Designing a nanobody against PqqD

The target is coenzyme PQQ synthesis protein D (PqqD) from Actinomycetes.

Target sequence: MEAMSKIALASHVVCRNTSGSLRMLFDRDKGVMYELNESASSVVGLLAERPQTLEELLDALTQEYDAPRNVLAEDVALLIEDFRNAGLVEVETVNREA

Starting nanobody, numbered sequentially along the chain: QVQLAESGGGLVQAGGSLRLSCAASGRTDSLLIMGWFRQAPGKERDFVAGIYLATGIKYYADSVKGRFTITRDNYKNTLYLQMDSLKPEDTAVYYCKGDYKYAEDPEDAYVWGQGTLVTVSS

In silico complex, binder last:
């Protein structure tokens, strides 16, 4: 995933709080609810505000978690891949000005 | 290859609880997703709950939201389904399923257990 690509929640996906800092996603098309752990909830919370690049996500997460940036980057990449496979996010390339 | 063995089914009254177990053996590091499906008499096999093994993301059919909880013991390679507030319409054979990370053929992309019967009486 390129650092300049924008990641956005898919339009059919609803994000809601469940308890404390935890969130869930509901896929209106499939009728499926996704329960998120704390780190996934943080990522989704950022995506719910606006589309984000990988770098923007990492900037926010490094302020929240005491972990090396490269470890966070690997974890976020795994999460985004699972979300793409599930149809929960869309990744938009930023090649339009070339 | 992976083998899946379900246990924990039985007869329970409406409003009761059961916990299903699915023991995975073999090359369990080859799995991407584990989950539960169910088949009521005369109906198709329906999705119940699943978990992505790398990220721990859990997902549920709307019909079981808030009543069923999927969990995994990473150490024992065992998947659980905690079923609370059971209703007669939850009566079904419950199947454990594993989806592989990689498969050359579509019929080799997943594995099923043999199922465990859950009966919820009114």
């Amino acid at each position: 995933m390129e650092a300049m690509s924008k990641i956005a929640l898919a339009s059919h996906v609803v994000c809601r709080n469940t308890s404390g800092s935890l969130r869930m996603l509901f896929d209106r098309d499939k009728g499926v609810m996704y329960e998120l752990n704390e780190s996934a909830s943080s990522v989704v919370g950022l995506l719910a505000e606006r589309p984000q690049t990988l770098e923007e996500l990492l900037d926010a997460l490094t302020q929240e978690y005491d972990a090396p940036r490269n470890v966070l980057a690997e974890d976020v990449a795994l999460l985004i891949e699972d979300f793409r496979n599930a149809g929960l996010v869309e990744v938009e390339t930023v090649n339009r000005e070339a | 290859q992976v083998q899946l063995a379900e246990s924990g089914g039985g007869l329970v009254q409406a409003g009761g609880s059961l916990r299903l177990s699915c023991a995975a053996s073999g090359r369990t590091d080859s799995l991407l997703i584990m989950g539960w499906f169910r088949q009521a008499p005369g109906k198709e096999r329906d999705f119940v709950a699943g978990i992505y093994l790398a990220t721990g993301i859990k997902y549920y059919a709307d019909s079981v939201k808030g009543r069923f909880t999927i969990t995994r013991d990473n150490y024992k390679n065992t998947l659980y389904l905690q079923m609370d507030s059971l209703k007669p319409e939850d009566t079904a054979v419950y199947y454990c399923k594993g989806d592989y990370k990689y498969a050359e053929d579509p019929e080799d992309a997943y594995v099923w257990g043999q199922g465990t019967l859950v009966t919820v009486s009114s």

All the structures and binding effects described here are predicted by computer, and none has been measured in a laboratory.

Problem: The first variant carries Thr55Ile, in the binder's CDR2 loop. What happens when a small polar side chain becomes larger and hydrophobic?

Solution: The variant is predicted to bind more weakly, so the starting design remains the parent sequence, the best design so far. Neither molecule can be placed reliably on the target, which leaves no contacts to explain the difference.

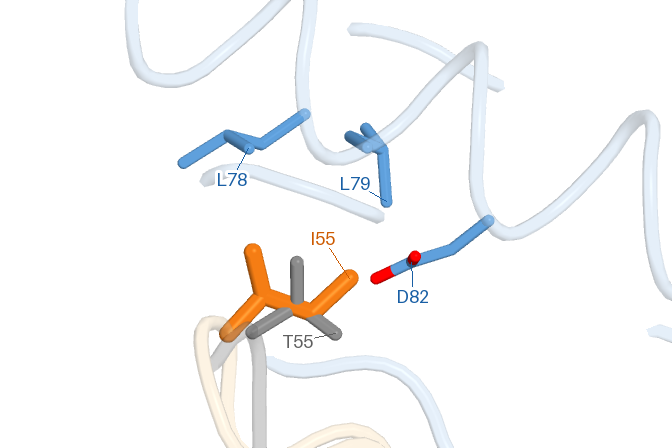
Thr55Ile is shown with the old side chain in gray, the new one in orange, and target residues Leu78, Leu79 and Asp82 in blue. Here and below, any dashes link polar atoms that lie close in one sampled model; a bond that most other predictions lack is treated as absent in the text.

Problem: Also in CDR2, Ile57Phe exchanges a branched side chain for an aromatic ring. How does the ring fare?

Solution: It ranks lower, and Ile57 stays. The binding arrangement is uncertain both before and after the swap, so the loss cannot be traced to any particular contact.

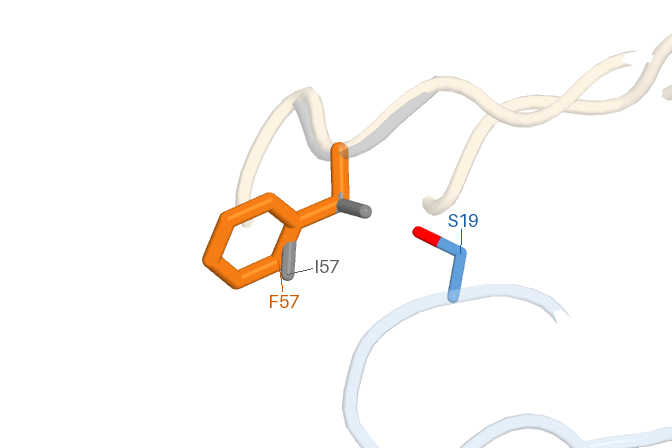
Ile57Phe is shown with target Ser19, the old binder laid onto the new pose.

Problem: What comes of combining Tyr52Phe in CDR2 with Lys101Arg and Ala109Pro in CDR3?

Solution: Predicted binding is stronger, and all three swaps enter the parent sequence. The model now settles on a definite complex, with Phe52 lying against target Tyr34, Asp82 and Ala86. Arg101 and Pro109 make no lasting contact with PqqD. Removing the tyrosine hydroxyl may help the ring fit this partly nonpolar surface, but the swaps arrive together and none can take the credit alone.

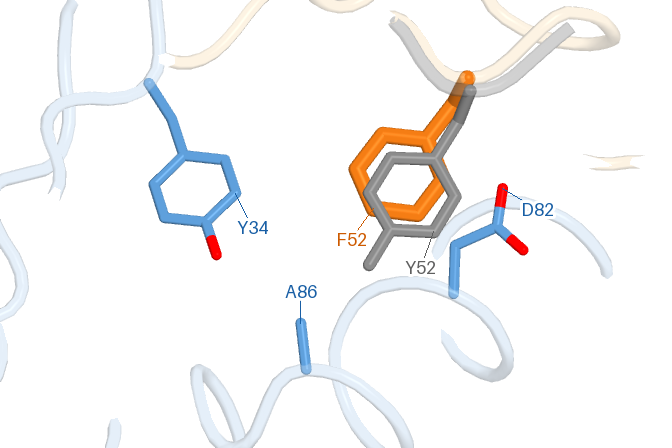
Tyr52Phe is shown with target Tyr34, Asp82 and Ala86.

Problem: Ile57Asn puts a polar amide of similar size in place of a hydrocarbon in CDR2. Does the chemistry matter here?

Solution: The variant is predicted to bind far worse and is dropped. In the parent sequence, Ile57 rests on target Leu36 and Phe83, whereas with asparagine the binder has no dependable placement. Both target residues are hydrophobic, so an amide probably gains too little there to pay for shedding its water.

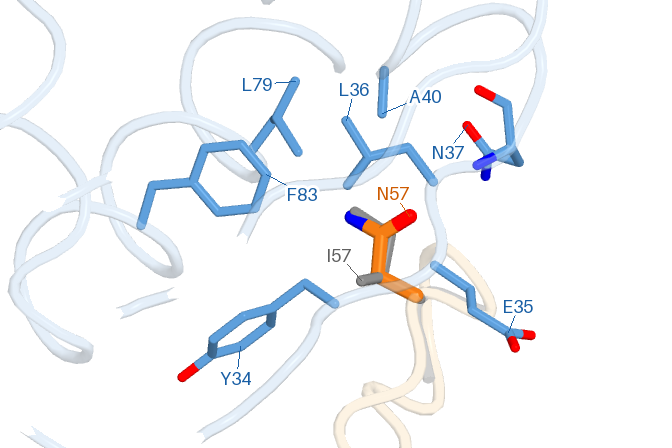
Ile57Asn is laid onto the earlier design's pose, among target residues including Leu36, Asn37 and Phe83.

Problem: What if Phe52Ser replaces the CDR2 ring with a short side chain bearing a hydroxyl?

Solution: Predicted binding is much weaker, so Phe52 is kept. Phenylalanine spans target Tyr34, Asp82 and Ala86, while the serine variant yields no trustworthy complex. Serine is probably too small and too polar to cover that surface.

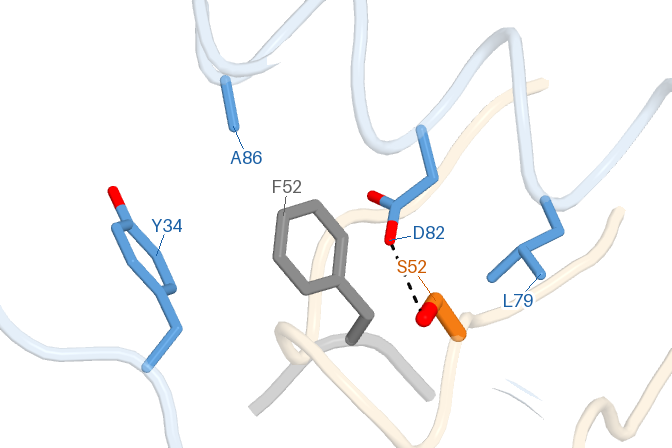
Phe52Ser is shown with target Tyr34, Leu79, Asp82 and Ala86.

Problem: Lys58Leu removes a positive charge from CDR2. Which way does the prediction move?

Solution: This variant is predicted to bind more tightly and becomes the parent sequence. With either residue, the backbone at position 58 hydrogen-bonds to the backbone of target Glu35, so the contact does not explain the gain. Leucine might better support an extended chain beside this target strand, though that is conjecture.

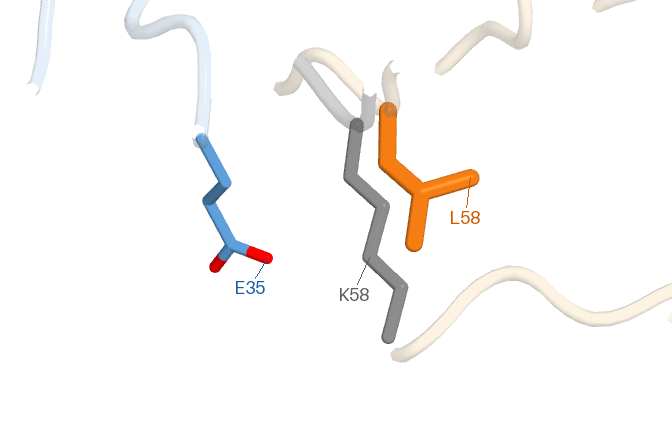
Lys58Leu is shown with target Glu35.

Problem: In CDR3, Tyr102Gly takes away an entire aromatic side chain. What follows?

Solution: The variant ranks higher, and Gly102 is carried forward. Neither tyrosine nor glycine keeps a hold on the target, but the binder's neighboring Arg101 now leans against target Asn85. The smaller, more flexible residue may give the loop room to adjust.

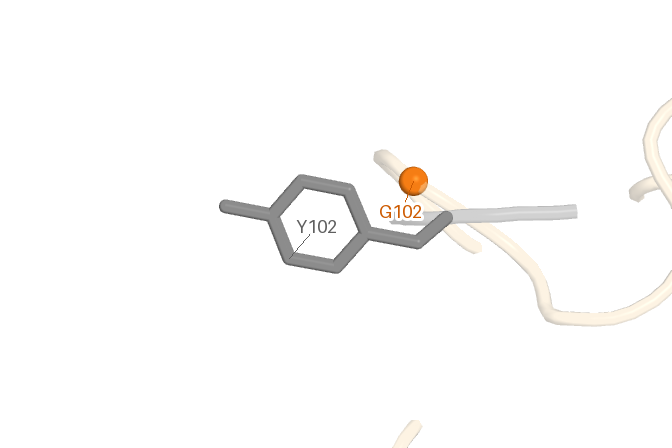
Tyr102Gly is shown with no target residue near enough to draw.

Problem: How does the binder respond to Phe52Leu and Ile57Leu in CDR2, together with Arg101Gly in CDR3?

Solution: It is predicted to bind far more weakly, and the parent sequence stands. Before the swaps, Phe52 meets target Tyr34 and Asp82, Ile57 meets target Leu36 and Phe83, and Arg101 meets target Asn85. Afterward, no reliable arrangement emerges. Both leucines preserve hydrophobicity, which hints that shape matters too, but their effects cannot be separated from each other or from the loss of arginine.

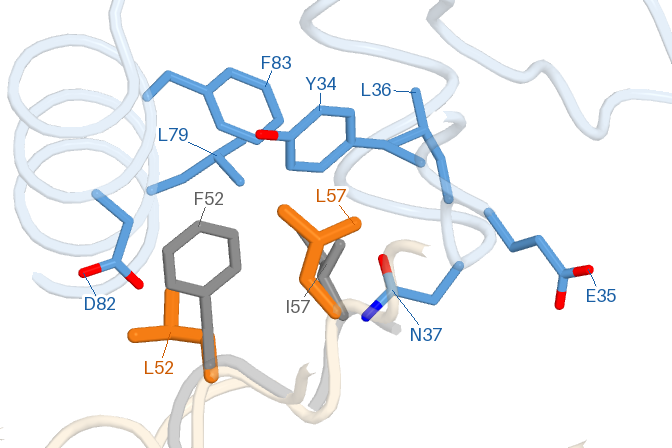
Ile57Leu and Phe52Leu are laid onto the earlier design's pose, with target residues including Tyr34, Leu36, Asp82 and Phe83.

Problem: Ala54Ser adds a hydroxyl to CDR2. What is it worth?

Solution: Predicted binding is about the same, and the parent sequence keeps alanine. Ala54 only grazes target Leu78, while Ser54 forms a hydrogen bond to target Asp82. Meanwhile, the binder's Arg101 loses its contact with target Asn85. These changes may cancel, or the new bond may be little better than those the same groups make with water.

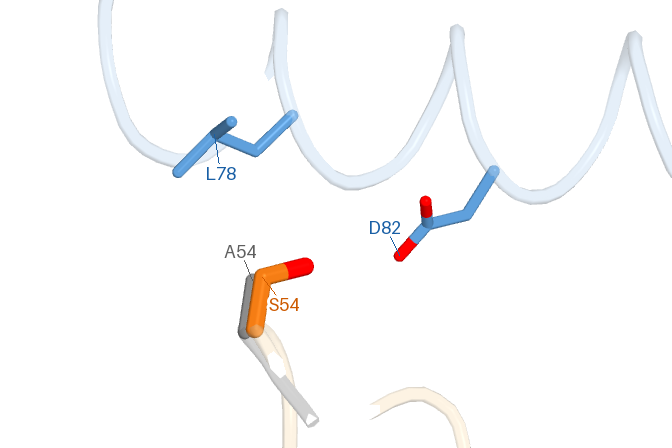
Ala54Ser is shown with target Leu78 and Asp82.

Problem: Over in CDR1, Leu32Lys turns a hydrophobic residue into a positively charged one. Does that help or hurt?

Solution: The variant is predicted to bind better, and Lys32 joins the parent sequence. The contacts do not say why: neither residue touches the target consistently, and Arg101 again parts from target Asn85. A longer-range attraction to the target's acidic Glu81 and Asp82 is one possibility.

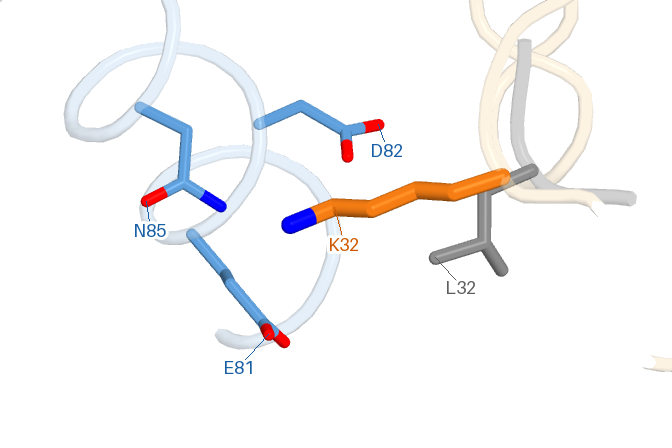
Leu32Lys is shown with target Glu81, Asp82 and Asn85.

Problem: Ile57Asn returns to CDR2, this time in a binder carrying Lys32, Leu58 and Gly102. What does it do in this setting?

Solution: It again ranks far lower, and isoleucine stays. This time there is a complex to inspect. Asn57 still lies against target Leu36 and hydrogen-bonds to the backbone of target Asn37, but it loses isoleucine's contact with target Phe83. The binder's Arg101 also gains packing against target Asn85 and a hydrogen bond to its backbone. The added polar bonds apparently cannot replace a good hydrophobic fit.

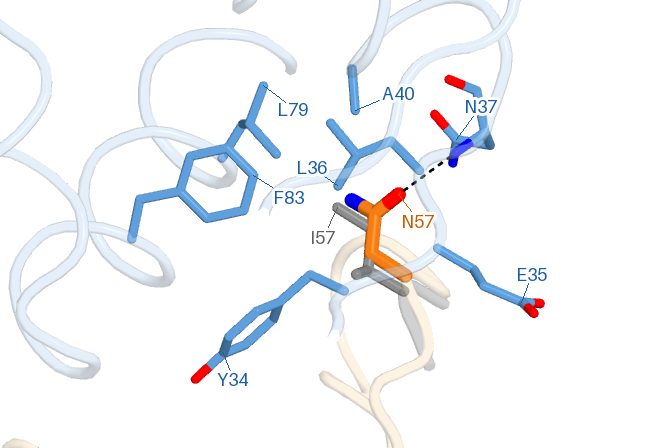
Ile57Asn is shown among target residues including Leu36, Asn37 and Phe83.

Problem: Thr55Ser, Ile57Leu and Tyr59Asp change alternating positions in CDR2. What is their joint effect?

Solution: Predicted binding is far weaker, and none of the swaps is kept. In the parent sequence, Thr55 sits against target Leu79 and uses its backbone to hydrogen-bond to target Asn37. Ile57 covers target Leu36 and Phe83, and Tyr59 covers target Val32 and Tyr34. The variant cannot be positioned with confidence. A charge beside valine, a missing methyl group and altered branching could each contribute.

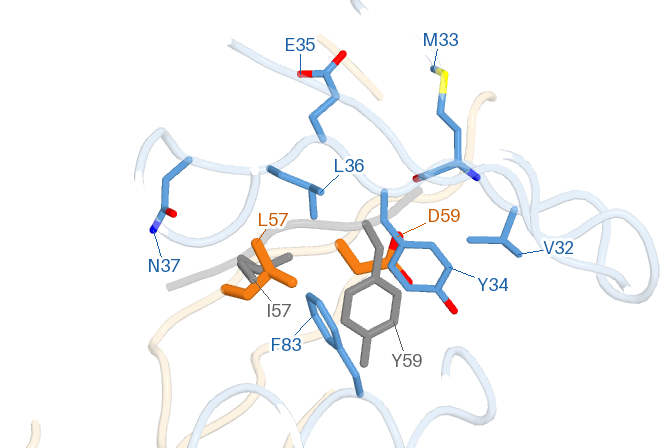
Ile57Leu and Tyr59Asp are shown with target residues including Val32, Tyr34, Leu36 and Phe83.

Problem: Phe52Arg gives CDR2 a long, positively charged side chain. How does it compare with the ring?

Solution: The arginine variant is predicted to bind much worse and is set aside. Where Phe52 presses against target Tyr34 and Asp82, Arg52 merely brushes target Ala86 and forms no salt bridge with the aspartate. The binder also moves on the target, losing the hydrogen bond from its Thr55 backbone to target Asn37. The ring seems to help hold the whole loop in place.

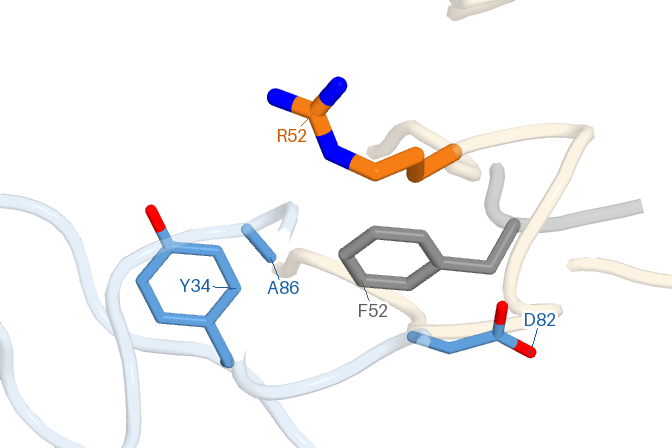
Phe52Arg is shown with target Tyr34, Asp82 and Ala86.

Problem: Suppose Phe52Arg comes with two returns to the starting sequence, Lys32Leu in CDR1 and Pro109Ala in CDR3. Where does that variant land?

Solution: It ranks far lower, leaving the parent sequence unchanged. Lys32 and Pro109 have no persistent target contacts to lose, whereas Phe52 engages target Tyr34 and Asp82, and the variant gives no convincing complex. Since Phe52Arg alone causes a large drop, it is the likeliest cause, and the effect of the reversions here is unclear.

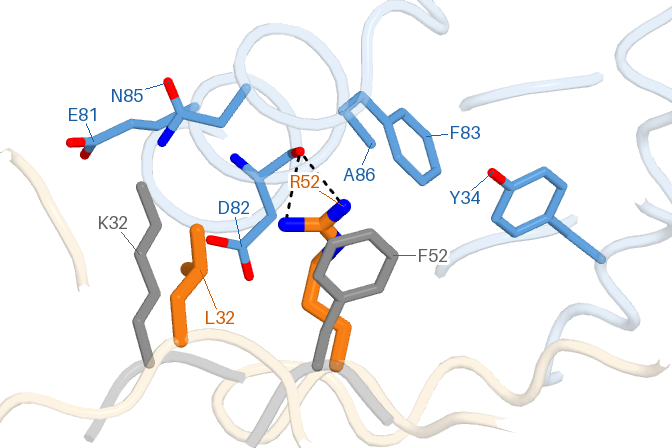
Phe52Arg and Lys32Leu are shown with target residues including Tyr34, Glu81, Asp82 and Ala86.

Problem: Phe52His keeps an aromatic ring in CDR2 but makes it smaller and able to form hydrogen bonds. What is the result?

Solution: The variant is predicted to bind much more weakly, so phenylalanine remains. In place of a complex with Phe52 against target Tyr34 and Asp82, the model finds no settled arrangement. Aromatic character alone appears insufficient, and the size and nonpolar face of the phenyl ring probably matter.

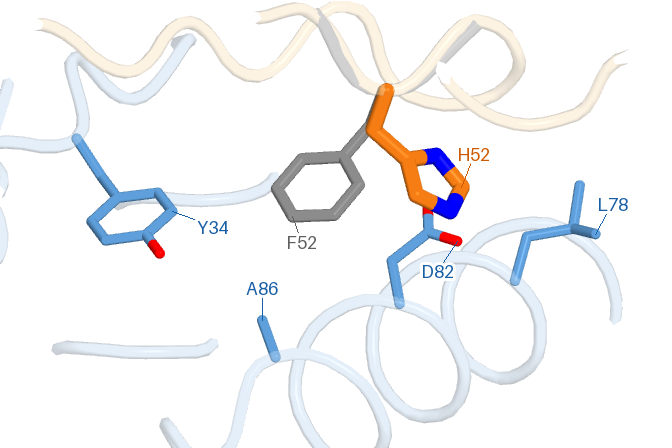
Phe52His is laid onto the earlier design's pose, with target Tyr34, Leu78, Asp82 and Ala86.

Problem: In CDR1, Ile33Thr keeps a branched side chain while making it smaller and more polar. How does this variant rank?

Solution: It ranks higher and becomes the parent sequence. Position 33 has no stable contact with PqqD before or after, so the interface offers no direct explanation. An effect on the shape of the binder's own loops is possible.

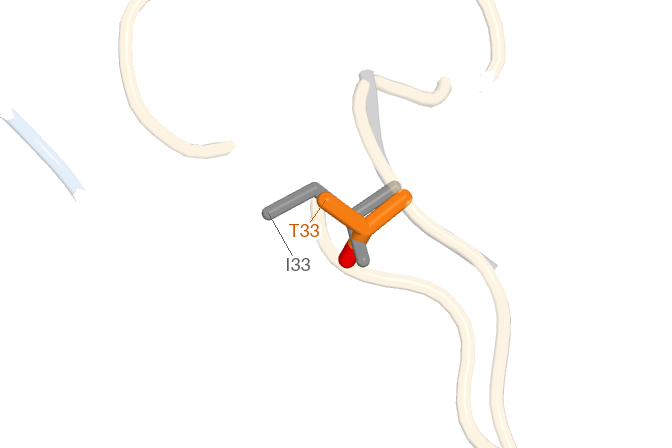
Ile33Thr is shown with no target residue close enough to appear.

Problem: What happens when Leu58Ile and Tyr59Phe in CDR2 accompany Gly102Met in CDR3?

Solution: Predicted binding is essentially unchanged, and the swaps are not adopted. Ile58 keeps the main-chain hydrogen bond with target Glu35, and Phe59 lies on target Val32 and Tyr34 as tyrosine does. Gly102 only skims target Asn85, and Met102 makes no regular contact. The Tyr59 hydroxyl therefore looks dispensable, although opposing effects could be hidden in the combination.

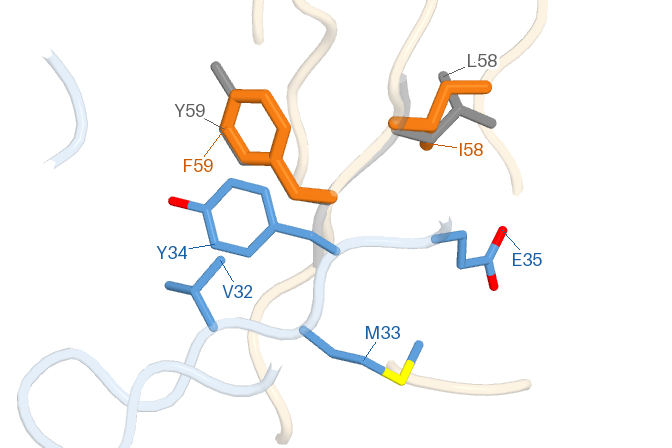
Tyr59Phe and Leu58Ile are shown with target Val32, Met33, Tyr34 and Glu35.

The best design overall carries Leu32Lys, Ile33Thr, Tyr52Phe, Lys58Leu, Lys101Arg, Tyr102Gly and Ala109Pro. It is predicted to bind far more tightly than the starting nanobody, and its interface is modelled with confidence.

Final sequence: QVQLAESGGGLVQAGGSLRLSCAASGRTDSLKTMGWFRQAPGKERDFVAGIFLATGILYYADSVKGRFTITRDNYKNTLYLQMDSLKPEDTAVYYCKGDYRGAEDPEDPYVWGQGTLVTVSS

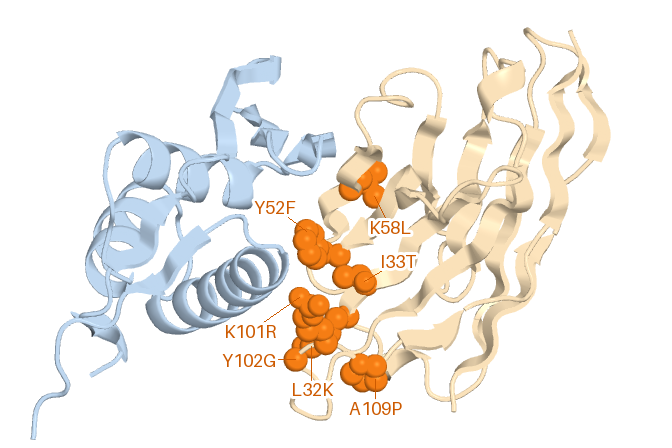
The whole final complex is shown with the target in pale blue, the binder in pale orange, and side chains that differ from the start as orange spheres.

What, then, does PqqD want from a binder? The predictions favor an interface carried by CDR2 and the nearby framework. The backbones of binder Leu58, Tyr60 and Asp62 hydrogen-bond to those of target Glu35, Met33 and Gly31, respectively. Around this pairing, framework residues Phe47, Tyr60, Asp62 and Lys65 rest against target Val32, Glu35, Phe26 and Met33, in that order, though no variant tests them.

The clearest predicted preferences are for phenylalanine at binder position 52, against target Tyr34, Asp82, Phe83 and Ala86, and isoleucine at 57, against target Leu36 and Phe83. Both bridge a strand and a helix of the target. Beside them, Thr55 meets target Leu79, and an aromatic ring at 59 covers target Val32 and Tyr34. Position 58 favors leucine over lysine and appears to accept isoleucine. Outside this core, the predictions favor Lys32, Thr33 and Gly102 in the binder, for reasons the contacts leave open.

The predictions disfavor serine, histidine and arginine at 52 and asparagine at 57. Phenylalanine at 57 also ranks lower in the starting background, and combinations that include leucine at 52 or 57, or aspartate at 59, fare poorly. Above all, the predictions favor preserving the close hydrophobic fit of CDR2 over trading it for extra hydrogen bonds or charge.